A glycine sits in the middle of the binding site on this target, a KaiC-like domain-containing protein from Haloarculaceae. Having no side chain, it leaves a low spot on a helical surface, with methionine, leucine and phenylalanine nearby and charged residues farther out. The binder is a helical miniprotein of 85 residues.

Target sequence: MSSAGALDDIGDVSNVLVLGPSVDESVDTGCKRLLTAGDEEAVLVVSFMLSPKQWVDGWVERVGDLPEELVVVTTSDAFTQPGETEDDLPDPVTVEYLSSPGDLTGIGMVVSKYLERWHEADREMAVCFDSLTTLLQYGETHSIYRFLHLITTRISGADARAHFHLDPDTQDKQTVSTITSTFQAIARHTDSGWEVKRR

Starting binder: GLTIEEYWARSEKTPEYQAGQRALRALYRRIVEDPEATREEEEALQALLRALFRPSEGSDRPPAELDVPRLRREIARAEAVRAAR

This is the structural model for those sequences.
Amino acid sequence: MSSAGALDDIGDVSNVLVLGPSVDESVDTGCKRLLTAGDEEAVLVVSFMLSPKQWVDGWVERVGDLPEELVVVTTSDAFTQPGETEDDLPDPVTVEYLSSPGDLTGIGMVVSKYLERWHEADREMAVCFDSLTTLLQYGETHSIYRFLHLITTRISGADARAHFHLDPDTQDKQTVSTITSTFQAIARHTDSGWEVKRR
Amino acid sequence: GLTIEEYWARSEKTPEYQAGQRALRALYRRIVEDPEATREEEEALQALLRALFRPSEGSDRPPAELDVPRLRREIARAEAVRAAR
């Protein structure tokens, strides 16, 4: 059985929770499979701690061609590494900067801006939120739950497809359960592959 | 005519867009940080998002061109729901 083939069972679900370890090749393969499942013209990724160049290089290595438009939302000084500048990025890439992962309002506004503008432009779109694990380290749990409600509602309203990464082994069971209840589908990475549950 | 990108660049510089952004930021923050967020606040947020980022929805308006009267109404709505608490 293909380790990522089960992810096709998600279908047209708007919001998917991806449960798996933070650093894992199979999880990264699943991430890219979800982002390329349709013929999405526009991709937005919220990526904490990776520079835009690191994320773009990883996409090219794993997928190949970039989407027609790619927005990378980052929360650090993304070009403090030697030799990296925004000018080094290919033309379809736009970078949006936030001051920290704890800026839930800033994250929400940037994501909502692109969702609504892309919907206005009739673009097929996909979103990757990487990751809720990091977000839970920076913010109060209840604010994050309210944020998730808001952002998943906006994603559904824009008719977008999105997935959110969470490492369940870094959180207590109550937190994982509460977050899980927000999502229409759960994709869990296990030793034997992917298990998908739709609600 | 202008491209969509040129329309956004023009719209983003207007006082009305900037006021909309401020109102949106205030309402987002209220809802995320306050455990007593109301349905009215969430509805006002959605309406303001649409006025700001989907200005041509349901109209003959060029994409990205602001409907200023509509945007002003949604800013006022957002301020009113915040003031009610």
């Amino acid at each position: 059985m293909s380790s990522a083939g089960a992810l096709d069972d998600i279908g047209d679900v708007s919001n998917v929770l991806v449960l798996g370890p933070s650093v894992d090749e199979s999880v990264d393969t699943g991430c890219k499979r979800l982002l390329t499942a349709g013929d999405e013209e526009a991709v937005l990724v919220v990526s904490f701690m990776l520079s835009p160049k690191q994320w773009v290089d990883g996409w090219v290595e794993r997928v190949g061609d970039l989407p027609e438009e790619l927005v990378v939302v980052t929360t650090s000084d993304a070009f403090t590494q030697p030799g990296e500048t925004e000018d080094d990025l290919p033309d379809p890439v736009t970078v949006e900067y936030l001051s920290s992962p704890g800026d839930l309002t800033g994250i929400g506004m940037v994501v909502s801006k692109y969702l609504e503008r892309w919907h206005e432009a009739d673009r097929e779109m996909a979103v990757c939120f990487d990751s809720l694990t990091t977000l839970l380290q920076y913010g109060e749990t209840h604010s994050i739950y309210r944020f998730l409600h808001l952002i998943t509602t906006r994603i559904s309203g824009a008719d977008a497809r999105a997935h959110f990464h969470l490492d369940p082994d870094t959180q207590d069971k109550q937190t994982v359960s509460t977050i899980t209840s927000t999502f229409q589908a759960i994709a869990r990475h296990t030793d034997s592959g992917w298990e998908v549950k739709r609600r | 005519g202008l491209t969509i990108e040129e329309y956004w660049a023009r719209s983003e510089k207007t006082p009305e867009y900037q006021a909309g952004q401020r109102a949106l930021r205030a309402l987002y923050r209220r809802i995320v940080e306050d455990p007593e967020a109301t349905r009215e606040e969430e509805e006002a947020l959605q309406a303001l998002l649409r006025a700001l980022f989907r200005p041509s929805e349901g109209s003959d308006r060029p994409p990205a061109e602001l409907d200023v009267p509509r945007l002003r109404r949604e800013i006022a709505r957002a301020e009113a729901v915040r003031a009610a608490r």

The glycine is Gly108. Below, every residue numbered above 100 belongs to the target, and the rest belong to the binder. At the start, the binder's first helix meets Arg117, its second lies across Thr105, Gly108 and Met109, and its third runs from His149 to Glu116, ending in a loop beside Glu120.

All structures and binding effects here are computed, not measured, and may be mistaken. Each mutant is built on the best design so far, the incumbent, and is compared with it.

## Mutant 1: E12F+I31V

Glu12, in the first helix, forms a salt bridge with Arg117, and Ile31, in the second, rests against Leu150. With phenylalanine and valine in their places, the mutant comes out far behind in the prediction. It has no reliable modelled position on the target, so no new contacts can be read. Losing the salt bridge is a plausible cause, though this pair alone cannot separate the replacements.

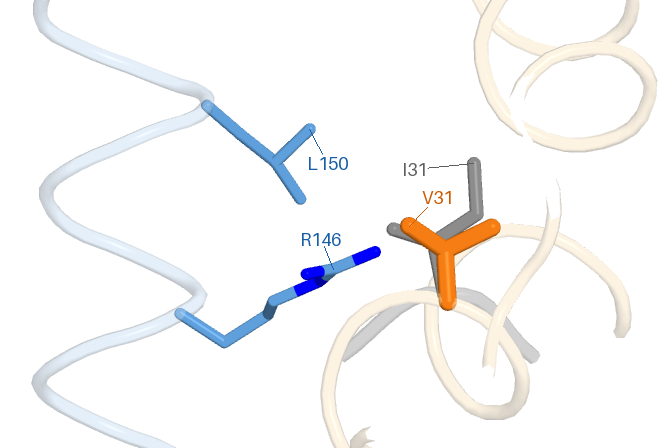
I31V beside target Arg146 and Leu150, with the old side chain gray, the new one orange and target residues blue. Only one of the repeated predictions is pictured each time, with dashes for its possible hydrogen bonds; the discussion ignores those that don't recur across predictions.

## Mutant 2: I31V

Here the only change is to Ile31, which gives up a methyl group next to Leu150. Predicted affinity is higher, and this mutant becomes the incumbent. Val31 still touches Leu150 and adds a backbone hydrogen bond to Arg146, while Gln46 settles against Arg154. The smaller side chain may let the helix sit closer. Since I31V helps by itself, E12F is the likely source of the previous loss.

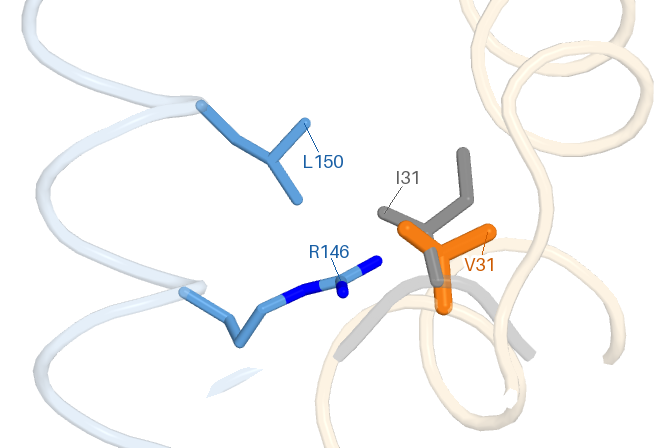
I31V with Arg146 and Leu150 of the target.

## Mutant 3: E42Q+P55R

In the incumbent, Glu42 of the third helix pairs with Arg146, and the loop residue Pro55 grazes Glu120. The mutant is far inferior by the score, and no dependable complex emerges. Neutralizing the acid could cost an attraction, and removing proline could loosen the loop, but neither explanation is tested separately.

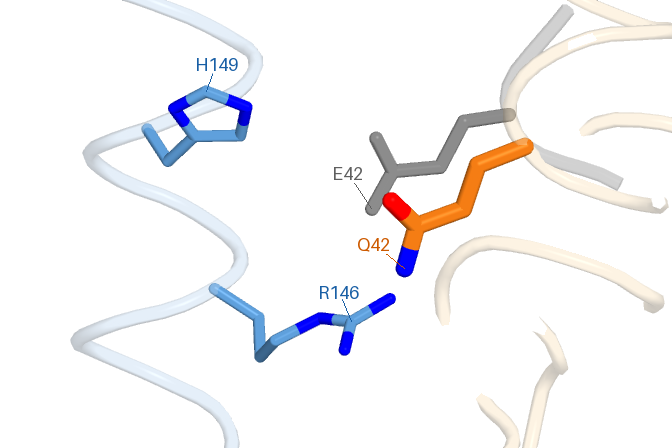
E42Q near target Arg146 and His149, with the mutant laid onto the earlier design's pose.

## Mutant 4: A64R

Ala64 lies in a loop and hydrogen-bonds to Glu120 through its backbone. With arginine there, the design is expected to be a much weaker binder. Arg64 finds no lasting partner on the target, although Pro55 now leans on Glu120. A positive charge near an acid does not guarantee a salt bridge, and this one seems to shift the loop at the expense of the backbone bond.

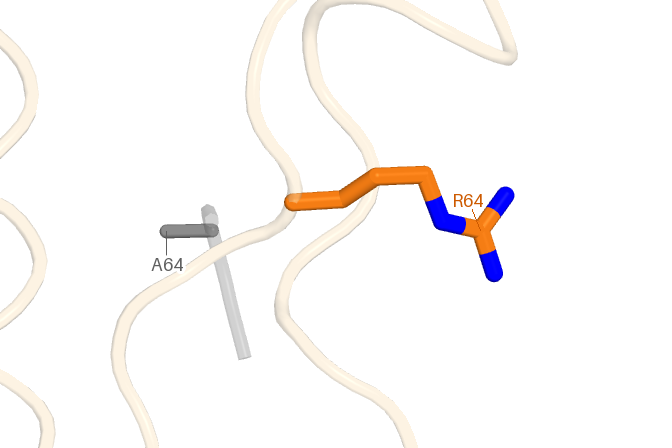
A64R, with the old binder laid onto the new pose and no target residue near enough to draw.

## Mutant 5: E36D

Glu36, in the loop between the second and third helices, has no consistent contact with the target. Shortening it to aspartate leaves predicted affinity far lower. Asp36 has no such contact either, so the interface contacts do not explain the loss.

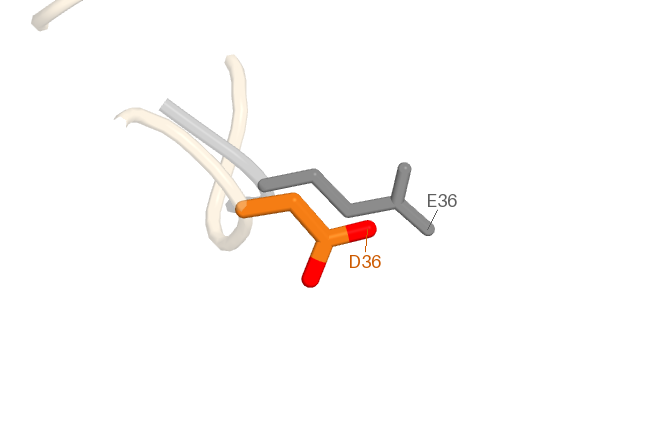
E36D, with no target residue within drawing distance.

## Mutant 6: W8Q

Trp8, in the first helix, lies against Arg117. The glutamine mutant comes out behind in the prediction. Gln8 still reaches Arg117, but a small amide probably makes a poorer partner than an indole ring, whose broad, electron-rich face suits arginine.

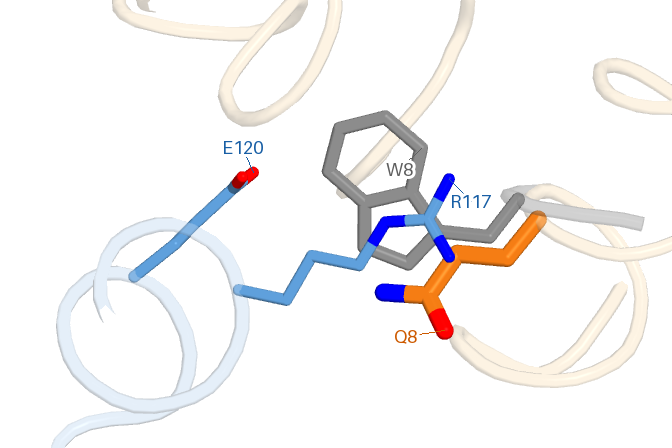
W8Q alongside target Arg117 and Glu120.

## Mutant 7: L24A+Y28F

Both positions are on the second helix, where Leu24 touches Met109 and Tyr28 covers Gly108 between Thr105 and Leu150. The mutant is superior by the score, and both replacements join I31V in the incumbent.

Ala24 keeps the contact with Met109, and Phe28 keeps the tyrosine's neighbors while also reaching Phe147. The backbones of Val32 and Glu33 now bond to Arg146, and Leu49 meets Met109. Lost are the salt bridges from Arg25 to Asp103 and from Glu42 to Arg146, along with the hydrogen bond from Gln46 to Arg154. Trimming bulk and a hydroxyl may seat the helix better on the nonpolar patch, though neither replacement can be credited alone.

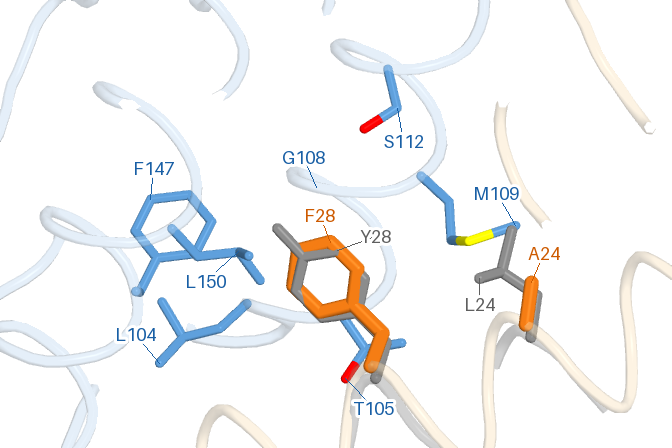
L24A+Y28F among target Leu104, Thr105, Gly108, Met109, Ser112, Phe147 and Leu150.

## Mutant 8: E12T+V32E

Glu12 holds its salt bridge to Arg117, while Val32 nestles among Leu104, Ser143 and Phe147 and bonds to Arg146 through its backbone. Predicted affinity is much lower after the double replacement.

Thr12 hardly reaches Arg117. Glu32 retains Leu104 and the backbone bond and adds a hydrogen bond to Thr105, but neither it nor Phe28 now lies against Phe147. Polar contacts elsewhere are reshuffled: Arg25 regains Asp103, for example, while Tyr17 loses Arg117. The broken salt bridge, the charge placed in a nonpolar patch, or both could be responsible.

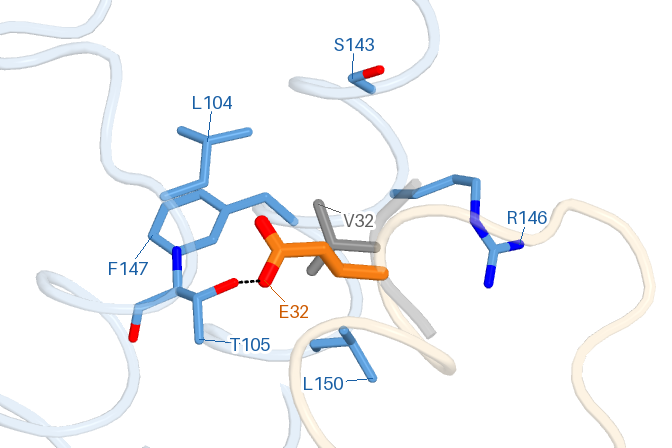
V32E with target Leu104, Thr105, Ser143, Arg146, Phe147 and Leu150.

## Mutant 9: R29Y

Arg29, on the second helix, only brushes Thr105. The tyrosine mutant comes out about level in the prediction and is not kept. Tyr29 is just as marginal, which suggests a peripheral position, and a new hydrogen bond from Glu33 to Ser143 brings no evident benefit.

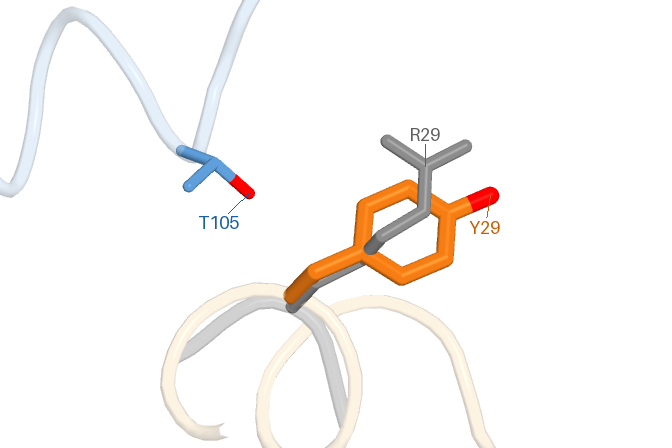
R29Y next to target Thr105.

## Mutant 10: E33D

Glu33, at the end of the second helix, bonds to Arg146 through its backbone. With aspartate, predicted affinity is essentially unchanged, and the incumbent stays. Asp33 keeps that bond and adds one to Ser143, while the Val31 backbone regains Arg146. The tolerance makes sense if the main chain does most of the work here.

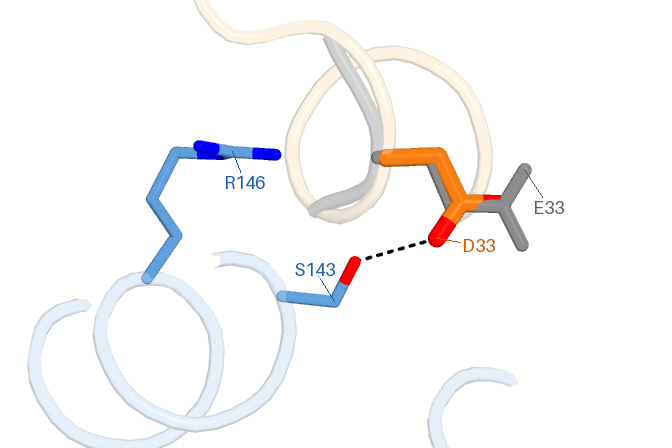
E33D with Ser143 and Arg146 of the target.

## Mutant 11: E33D+L49A

The same replacement beside Arg146 is now paired with truncation of Leu49, a third-helix residue that touches Met109, Ser112 and Arg154. This mutant is expected to be a weaker binder.

Ala49 only skims Arg154, Asp33 only skims Ser143, and Ala64 loses its bond to Glu120. New contacts from Leu45 to Arg154 and from Arg50 to Glu116 do not make up the difference. Because E33D alone is neutral, the likely cause is the space left by the leucine.

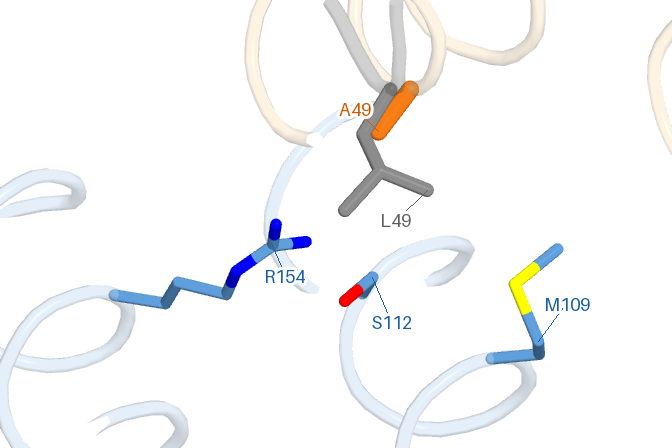
L49A facing target Met109, Ser112 and Arg154.

## Mutant 12: A64G

Ala64, whose backbone bonds to Glu120, now loses its methyl group. The mutant comes out ahead in the prediction, and A64G is carried forward. Gly64 preserves the bond, and salt bridges appear from Glu5 to Arg123 and from Arg50 to Glu116. Glycine allows backbone angles that other residues resist, so it may let the loop hold Glu120 with less strain.

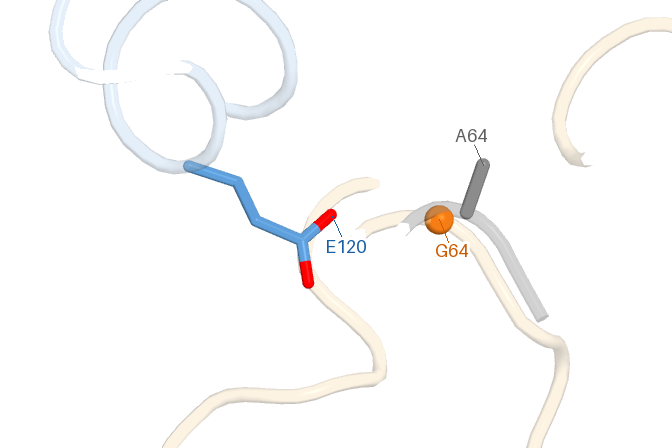
A64G beside target Glu120.

## Mutant 13: P35A

Pro35, in the loop after the second helix, rests on Arg146. The alanine mutant is roughly equal by the score, so proline remains. Ala35 makes only glancing contact with Arg146, which implies that the proline ring contributes little there.

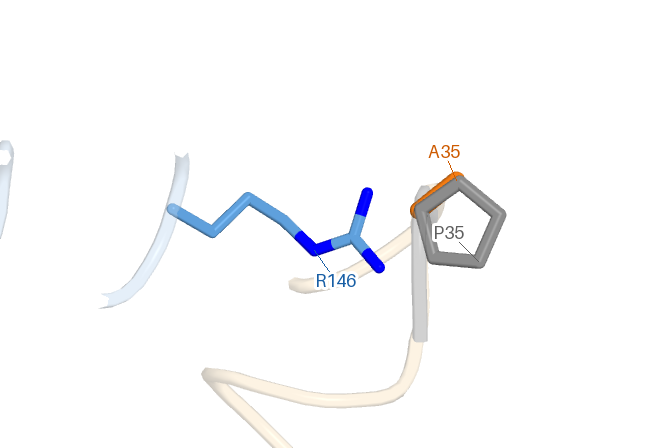
P35A with Arg146 of the target.

## Mutant 14: E12D

Glu12, the salt-bridge partner of Arg117, is shortened by one methylene. The mutant is expected to bind about as well as the incumbent, which stays. Asp12 still forms the bridge. Set beside the mutants carrying phenylalanine or threonine here, this suggests that charge matters more than length, although each of those has a second replacement.

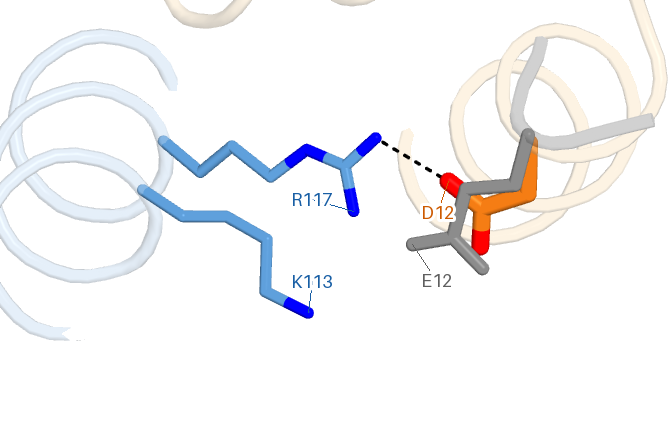
E12D near target Lys113 and Arg117.

## Mutant 15: F53W+G64H

Phe53, on the third helix, lies across Met109, Ser112, Lys113 and Glu116, and the Gly64 backbone holds Glu120. Enlarging both leaves predicted affinity about the same, and neither replacement is kept.

Trp53 trades Met109 for Arg117. His64 retains the backbone bond and also engages Glu120 with its side chain. Elsewhere, Arg29 settles on Thr105 and Arg54 bonds to the Gly157 backbone, but Phe28 leaves Phe147 and Arg54 no longer lies against Glu120. Gains and losses may cancel, and a large residue at position 64 is apparently tolerable in this combination.

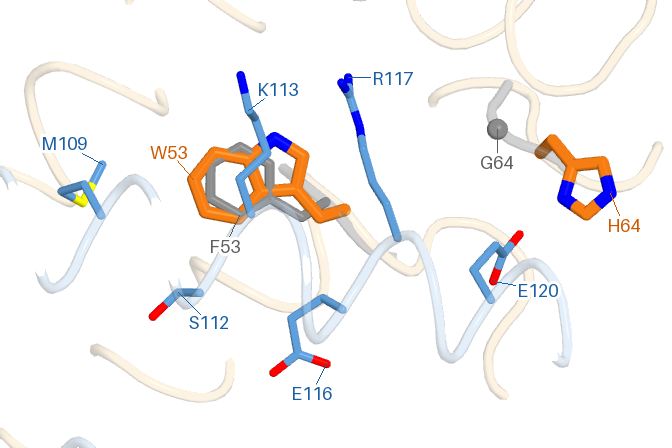
F53W+G64H with target Met109, Ser112, Lys113, Glu116, Arg117 and Glu120.

## Mutant 16: R50Y

Arg50, on the third helix, forms a salt bridge with Glu116. The prediction puts the tyrosine mutant about even with the incumbent, so arginine is retained. Tyr50 rests against Glu116, and that packing may be worth about as much as the charge pair.

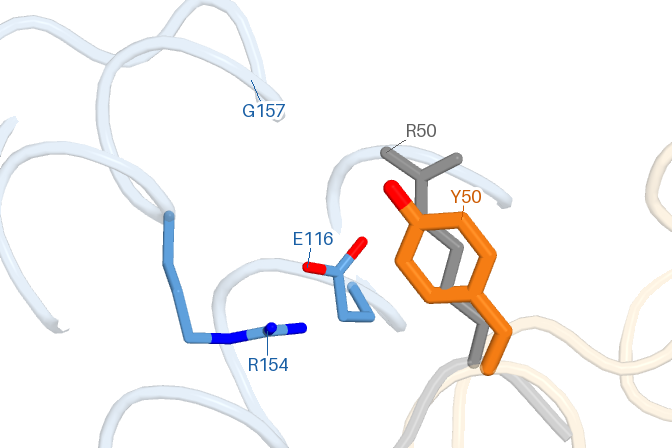
R50Y among target Glu116, Arg154 and Gly157.

## Mutant 17: G64T

Gly64, with its backbone bond to Glu120, is replaced by the beta-branched threonine. The mutant is inferior by the score. Thr64 has no stable hold on the target, Ile4 leaves Ala121, and the salt bridges of Glu5 and Arg50 disappear. Branching may restrict the loop's shape. Across this position, outcomes follow the backbone bond better than size: alanine, glycine and histidine keep it, whereas arginine and threonine lose it.

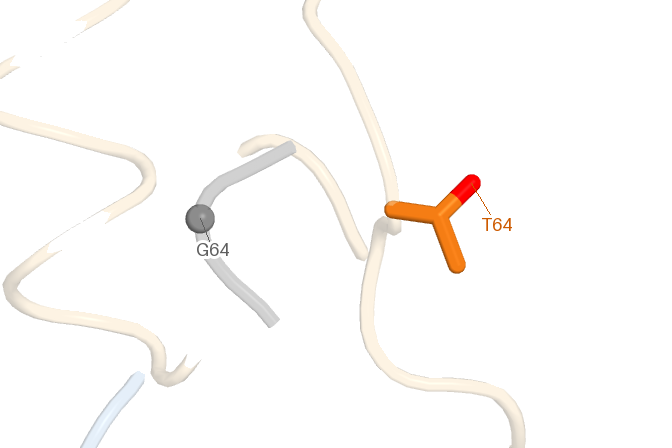
G64T, with the old binder laid onto the new pose and no target residue close enough to show.

## The best design and what the target wants

Mutant 12, which differs from the start by L24A+Y28F+I31V+A64G, is the best overall. It comes out far ahead of the start in the prediction, and its interface is modelled with confidence.

Final binder: GLTIEEYWARSEKTPEYQAGQRAARALFRRVVEDPEATREEEEALQALLRALFRPSEGSDRPPGELDVPRLRREIARAEAVRAAR

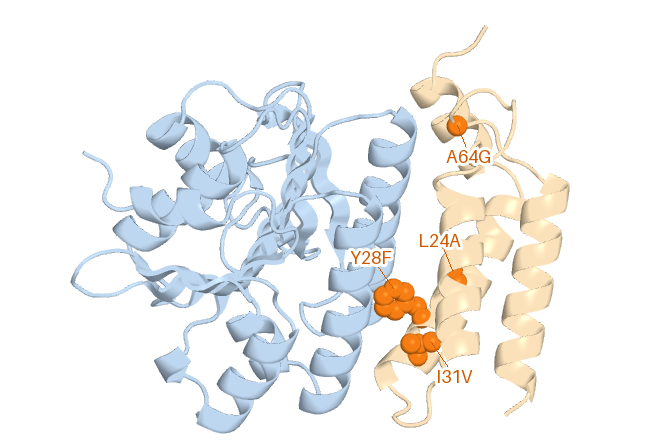
The whole final complex, with the target pale blue, the binder pale orange and side chains that differ from the start as orange spheres.

At the center, the predictions favor closely fitted nonpolar side chains. Phe28 covers Gly108 and reaches Phe147, accompanied by a small residue at 24. Valines at 31 and 32 meet Leu150 and Leu104, while a full-sized leucine at 49 and an aromatic ring at 53 cover the surface around Ser112.

At the rim, they favor tryptophan at 8 and an acid at 12 for Arg117, and backbone hydrogen bonds to Arg146 from the end of the second helix. Arg54 and Ser56 engage Glu116 and Glu120, though neither is varied here. Position 64 should keep its backbone bonded to Glu120, with glycine the preferred single replacement. Positions 29, 33, 35 and 50 tolerate the changes tried.

The predictions disfavor shrinking Trp8 or Leu49, placing arginine or threonine at 64, and, for no visible reason, aspartate at 36. Removing the charge at 12 is probably costly as well. V32E, E42Q and P55R call for caution, although each appears only as half of a losing pair.